# A nanobody against a helical face of gluconokinase

An arginine projected from a helix near the C-terminus of the target, a gluconokinase from Paracoccaceae, placing a positive charge beside a patch of hydrophobic side chains. A nanobody directed at this site was modified in rounds, with each set of swaps made on the best design so far, here called the parent sequence. All structures and changes in binding were computed, and none was measured at the bench.

Target sequence: MQNVTNPSNLCVLVMGPSGVGKSTFAQALANALNANFIEGDDYHPPENRAAMSAGQPLTDEMRMPWLNTLANAVKTSGIGRDTVFTCSALKLRYRDLLRIGIGDLQLLCLSAPRDLIRARMNARQHFMPAELLDSQIEALEIPTSEENPIMLDMSQDLDANIRIAISELTRRQD

Starting nanobody: DVQLQASGGGSVQAGGSLRLSCVASQNIEDLLVLGWYRQVPGSQRERVALIVDEAILYAGSVEGRFTISRDNAKNSIYLQMNNLKPEDSAVYYCRAVLFPGYWGQGTQVTVSS

Structure prediction before any mutation:
Amino acid sequence: MQNVTNPSNLCVLVMGPSGVGKSTFAQALANALNANFIEGDDYHPPENRAAMSAGQPLTDEMRMPWLNTLANAVKTSGIGRDTVFTCSALKLRYRDLLRIGIGDLQLLCLSAPRDLIRARMNARQHFMPAELLDSQIEALEIPTSEENPIMLDMSQDLDANIRIAISELTRRQD
Amino acid sequence: DVQLQASGGGSVQAGGSLRLSCVASQNIEDLLVLGWYRQVPGSQRERVALIVDEAILYAGSVEGRFTISRDNAKNSIYLQMNNLKPEDSAVYYCRAVLFPGYWGQGTQVTVSS
């Protein structure tokens, strides 16, 4: 009996603290791949958005419904097409929850100097105040080699980071 | 704006081969991403193959059967399609990205069993 293996579409998680450039990079990568783009922050319930706007860090209990809703949207989007989505995904257990809900992920971890991130957040109307940056950096569990992340330095040009990302995705192809 | 002209589609029996061509109106060495996509009615355009510099990214369903290539002197990209299957039947579009992305007009590939 011949088993039909489903062709795998790419599912790319763009992670990092608020203000690091996740949305800008992820939109450009989605455009380069002609992939669906999902902004993870759009899936927060109103109470989470209110807490973040007031400078309050979210608890794990507040994150779970958000992460589950996001995972379901990403899985649905991935039927028949590549997907690039954003989520701060600061802790390993959040990334594991996303993997359980979605399946295999390609993980892109964005970094930049703190001062660069702070300047970007202050210059933009972001629903999350820059005051939460310190709490996000404190909470960040940087992916280890076990997660096989692609690490991107957001002080580099957008085009350069797109080239690095696609080159790494190609190298990892089975 | 980048203009892209796709050609080479047609009808073949399963197991057959086709070679698609796409000619760009400007120097393809200046473009960031070059590729081929395909679409069946009622679906979104799905990635078949991309080139970025020397890196080539294939969809899993075509890897080992399709080969994307480029000829900078002719401002062209190609898709060699071997061992075609009925599920490969689609309109094939070439695409080039220099932010934004640009599409060719498409060329129909029909594979009969």

Residues were numbered sequentially along each chain, not by an antibody scheme. In the starting model, the binder's CDR2 lay along the helix bearing that arginine, target Arg163, while CDR3 met target Ala28 to Asn34 and CDR1 reached both regions. From the binder's framework, Tyr37 and Trp103 rested against target Asn34, and Gln44 and Arg47 paired with target Arg81 and Asp82, respectively.

## CDR2 and its neighbours at the two helices

The first round combined L50K+V97F+G101S. Binder Leu50 had rested on target Leu33 and binder Val97 on target Ala32, while Gly101 of CDR3 grazed target Asn31. The model indicated severely impaired binding and could not place the variant reliably. A charge in a hydrophobic contact or an oversized ring might have been responsible, but the swaps were not separated.

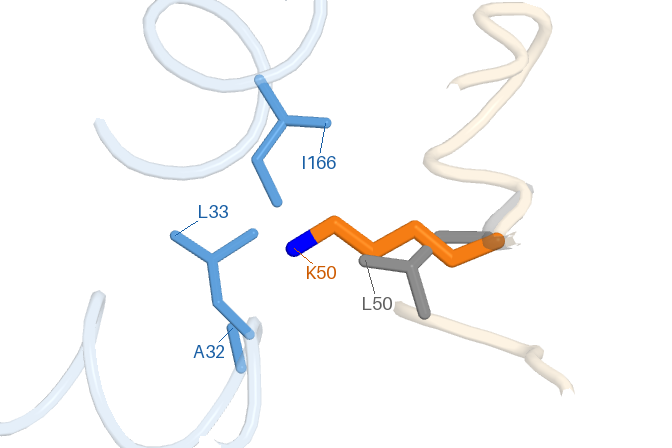
L50K is overlaid on the parent's pose near target Ala32, Leu33 and Ile166, with the old side chain gray, the new one orange and target residues blue. These views use one predicted model apiece and draw its polar contacts as dashes; the text follows the consensus of the predictions, so the two can differ.

The second round, A55S, added a hydroxyl to a CDR2 alanine lying against target Ser167 and Thr170. The swap rendered the binder stickier in the prediction and entered the parent sequence. Binder Ser55 kept only the contact with target Thr170. A small polar group may have suited these polar neighbours, although no new hydrogen bond appeared to explain the gain.

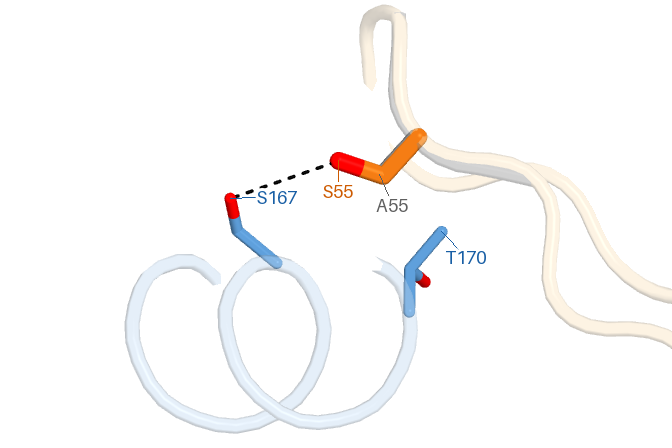
A55S is shown beside target Ser167 and Thr170.

In the third round, V52A shortened a CDR2 valine that touched target Arg163 and Ile166. This left the nanobody a far weaker predicted binder, with no dependable pose. This particular parent sequence may have relied on the packing supplied by the two lost methyl groups.

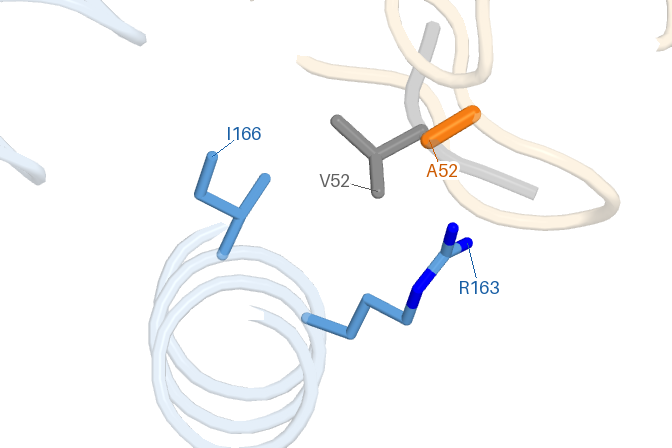
V52A is overlaid on the parent's pose beside target Arg163 and Ile166.

The fourth round introduced L32F+S55G+P100E, where binder Leu32 had contacted target Arg163, binder Ser55 had met target Thr170, and binder Pro100 had brushed target Asn31. The modelled variant greatly underperformed the parent sequence, and its placement was uncertain. Extra bulk, a looser CDR2 and a new charge were all possible causes.

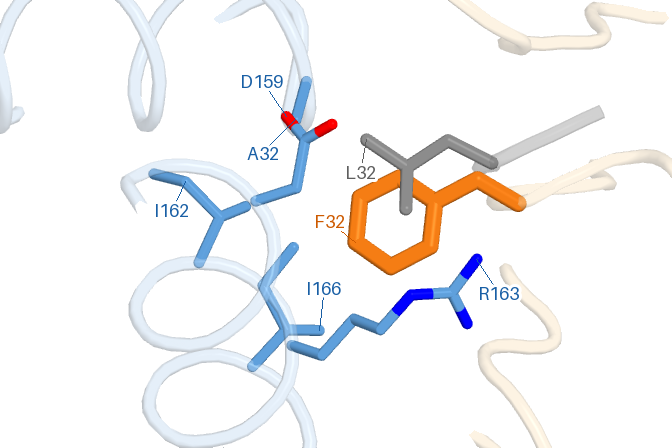
L32F is shown among target Ala32, Asp159, Ile162, Arg163 and Ile166.

The fifth round changed only the binder serine against target Thr170, through S55T. The variant was expected to bind much more weakly than the parent sequence, and no trustworthy complex emerged. Because threonine keeps the hydroxyl and adds a methyl branch, the result suggested that this position was sensitive to size or shape.

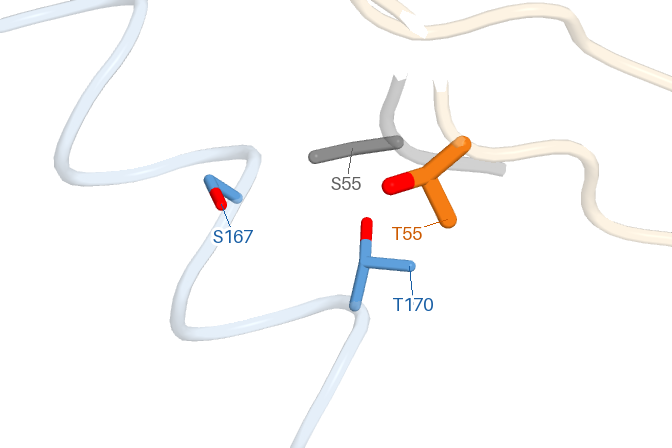
S55T is shown beside target Ser167 and Thr170.

## The loops around target Ala32 and Arg163

The sixth round, G101L, replaced the CDR3 glycine that skimmed target Asn31. The computation pointed to sharply impaired binding and gave no settled orientation. So slight a contact did not explain the loss, though the loop may have needed glycine's backbone freedom.

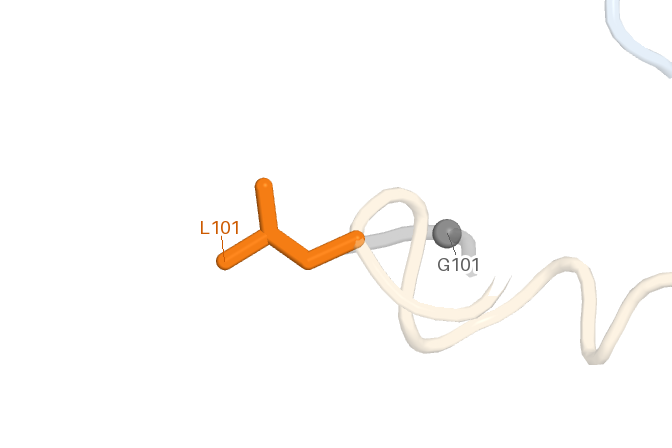
G101L is overlaid on the parent's pose, with no target residue near enough to draw.

The seventh round tested V33I+D53W. Binder Val33 had sat against target Ala32, and binder Asp53 had lain along target Arg163 in a salt bridge. Together the swaps made the modelled binder far less sticky, without a credible docking position. Tryptophan could not preserve the charge pair, a plausible cost, but the larger isoleucine might also have contributed.

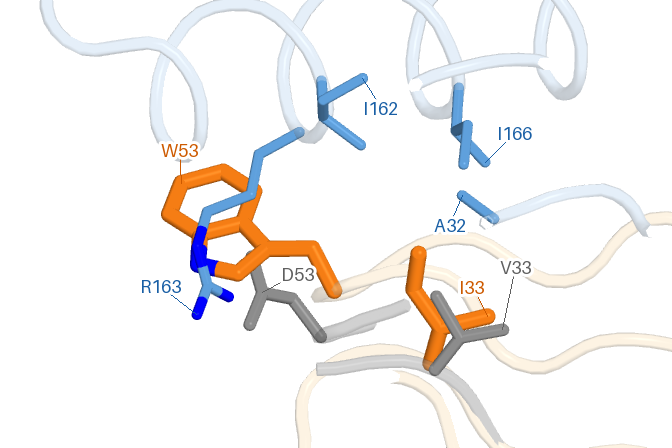
V33I+D53W is overlaid on the parent's pose near target Ala32, Ile162, Arg163 and Ile166.

In the eighth round, V33L+L50W+F99R altered binder residues that had contacted target Ala32, Leu33 and Ala28, respectively. The result was a much weaker predicted binder whose contacts could not be assigned. Enlarging two side chains against adjacent target residues may have crowded the interface.

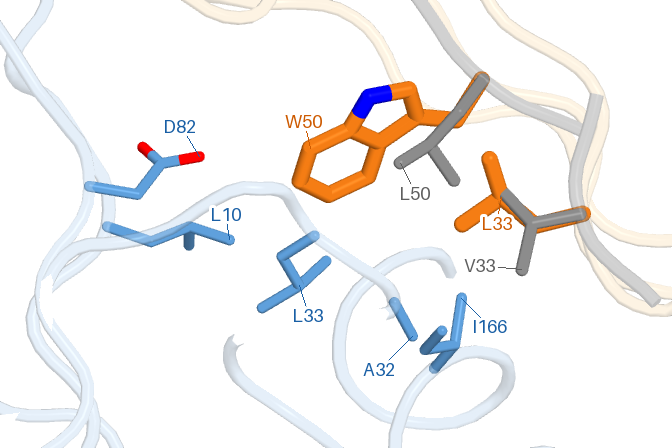
V33L+L50W is overlaid on the parent's pose near target Leu10, Ala32, Leu33, Asp82 and Ile166.

The ninth round, D53N+F99L, changed the binder aspartate paired with target Arg163 and the binder phenylalanine on target Ala28. In the model, this nanobody fell far short of the parent sequence and found no convincing pose. Asparagine resembles aspartate in size but lacks its charge, so suspicion again fell on the salt bridge, although the second swap prevented a firm attribution.

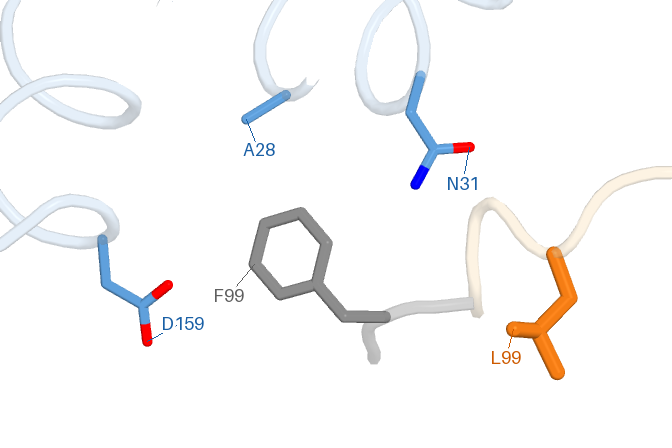
F99L is overlaid on the parent's pose near target Ala28, Asn31 and Asp159.

## CDR3 and the margins of the site

The tenth round combined R95Q+F99L+G101S. Binder Arg95 had hydrogen-bonded to target Asn31 and the backbone of Asn31 and Ala32, while leaning on Asn34. Binder Phe99 and Gly101 had met target Ala28 and, faintly, Asn31. Far weaker binding was predicted, with no reliable geometry. The shorter glutamine probably could not reproduce arginine's hydrogen bonds, though its effect was not isolated.

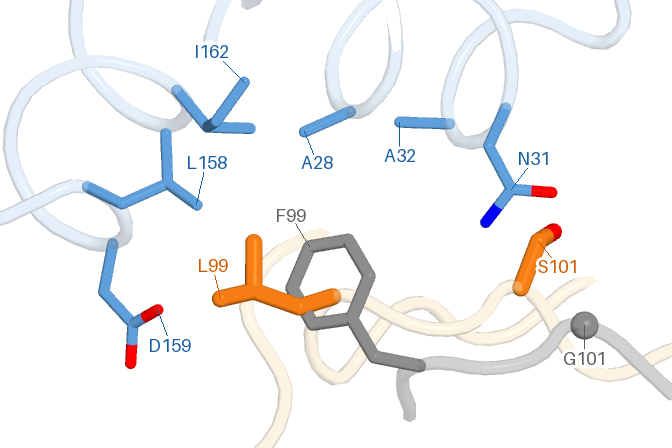
F99L+G101S is shown with target residues including Ala28, Asn31, Ala32 and Asp159.

The eleventh round, I56R+V97F, involved two light contacts, those of binder Ile56 with target Thr170 and Gln173, and of binder Val97 with target Asn31 and Ala32. The model reported heavily impaired binding and left the arrangement unresolved. Both variants with phenylalanine at binder position 97 had now fared poorly, which hinted at limited room, although each carried other swaps.

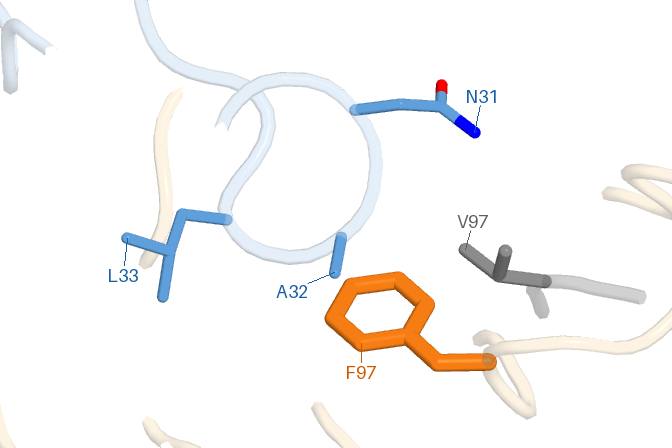
V97F is shown beside target Asn31, Ala32 and Leu33.

In the twelfth round, L32K+S55Q replaced the binder leucine against target Arg163 and the binder serine against target Thr170. The pair rendered the nanobody much less sticky by computation, and it could not be docked with confidence. Lysine may have been repelled by the arginine, or glutamine may have been too large for its position.

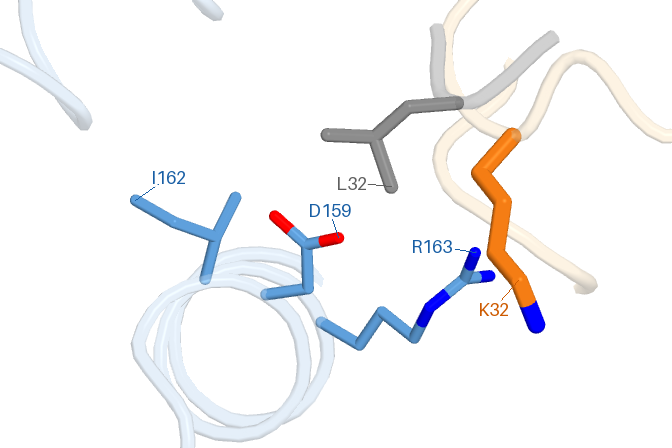
L32K is overlaid on the parent's pose near target Asp159, Ile162 and Arg163.

The thirteenth round applied F99S+P100N to CDR3, where Phe99 had rested on target Ala28 and Pro100 had grazed target Asn31. This left the nanobody a stronger predicted binder, and both swaps joined the parent sequence. Binder Ser99 made a backbone hydrogen bond to target Asn31, which binder Asn100 only brushed, while binder Tyr37 lost its packing against target Leu33. Replacing the ring and the proline together may have let the loop settle into a better position for hydrogen bonding.

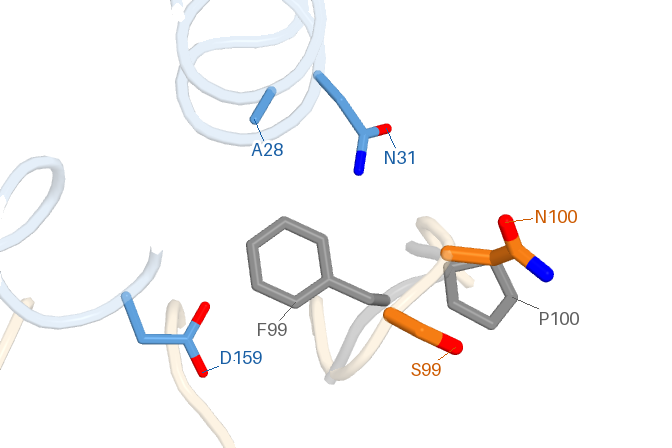
F99S+P100N is shown with target Ala28, Asn31 and Asp159.

## The surface around target Leu33 and Ile166

The fourteenth round tested V33A+L57F, where binder Val33 had touched target Ala32 and binder Leu57 had lain against target Gln173. The variant was computed to underperform the parent sequence by a wide margin, with no well-defined complex. Either lost packing in CDR1 or added bulk in CDR2 could have accounted for this.

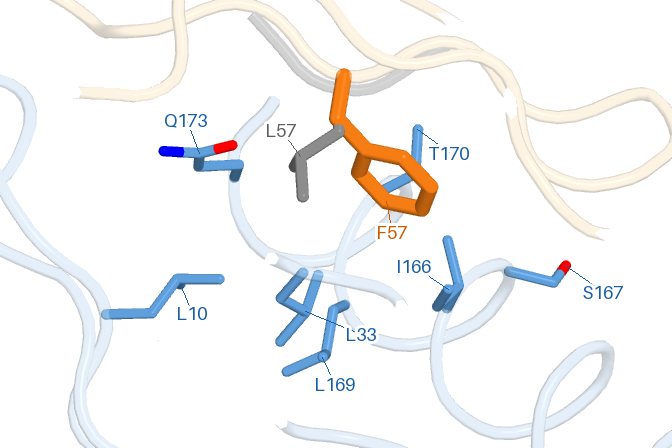
L57F is overlaid on the parent's pose near target residues including Leu169, Thr170 and Gln173.

The fifteenth round combined V33T+V52A+L98D. Binder Val33 had contacted target Ala32, binder Val52 had contacted target Arg163 and Ile166, and binder Leu98 had no consistent partner. The variant was expected to bind more strongly and became the parent sequence.

Binder Thr33 stayed against target Ala32 and added a hydrogen bond to its backbone. Binder Ala52 retained only target Ile166, binder Asp98 skimmed target Asn31, and binder Tyr37 regained its packing against target Leu33. Threonine, which offers a hydroxyl within roughly valine's shape, was a plausible but unproven source of the gain. V52A alone had been very damaging in the third round, so its effect apparently depended on the surrounding sequence.

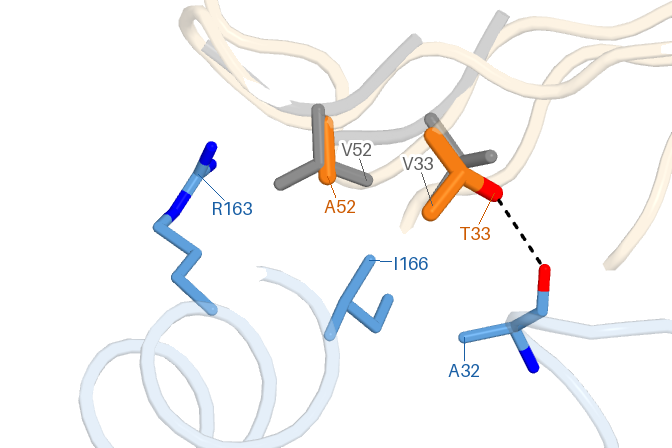
V33T+V52A is shown with target Ala32, Arg163 and Ile166.

The sixteenth round introduced L50I+I56V+N100D. Binder Leu50 had nestled against target Leu33 and Ile166, while binder Ile56 and Asn100 lightly touched target Thr170 and Asn31, respectively. The model indicated essentially unaltered binding, and the parent sequence was retained. Binder Ile50 only grazed target Ala32 and Leu33, binder Val56 brushed target Thr170 and Gln173, and binder Asp100 remained at the edge of target Asn31. Keeping similar sizes throughout may have made the looser packing tolerable.

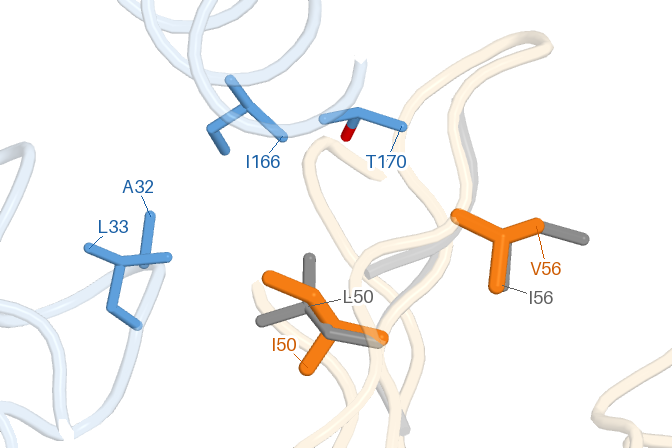
L50I+I56V is shown with target Ala32, Leu33, Ile166 and Thr170.

## The interface as a whole

The best design came from the fifteenth round and carried V33T+V52A+A55S+L98D+F99S+P100N. It was predicted to bind far better than the starting nanobody, through a confidently modelled interface.

Final sequence: DVQLQASGGGSVQAGGSLRLSCVASQNIEDLLTLGWYRQVPGSQRERVALIADESILYAGSVEGRFTISRDNAKNSIYLQMNNLKPEDSAVYYCRAVDSNGYWGQGTQVTVSS

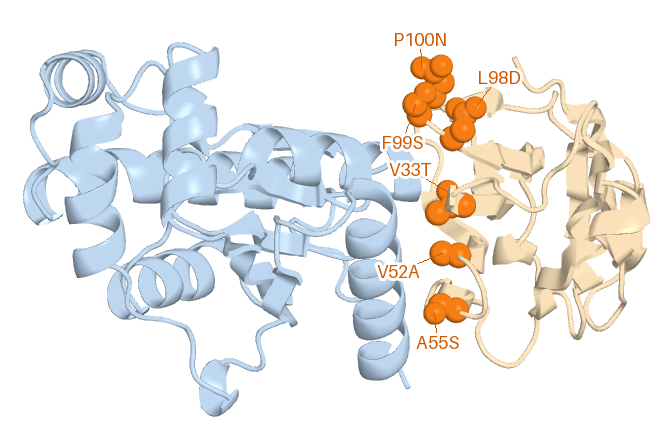
The final complex is shown with the target pale blue, the binder pale orange and side chains that differ from the start as orange spheres.

The predictions favored compact hydrophobic contacts bordered by polar ones. Binder Leu32 lay against target Asp159, Ile162 and Arg163, binder Leu50 and Ala52 together covered target Leu33 and Ile166, and binder Val97 and Leu57 met target Ala32 and Gln173, respectively. Hydrogen-bond donors at binder Thr33, Tyr37 and Arg95 engaged the target backbone from Asn31 to Leu33. An acid at binder position 53 paired with target Arg163, while the framework contacts with target Asn34, Arg81 and Asp82 persisted but were never tested by a swap.

The models also favored serine at binder position 55, small polar residues together at 99 and 100, and glycine at 101. Single swaps argued against threonine at binder position 55, leucine at 101, and alanine at 52 without the later changes. Less directly, combined swaps argued against lysine or aromatic rings at binder positions 32 and 50, rings at 57 and 97, larger side chains at 33, and the loss of binder Asp53 or Arg95.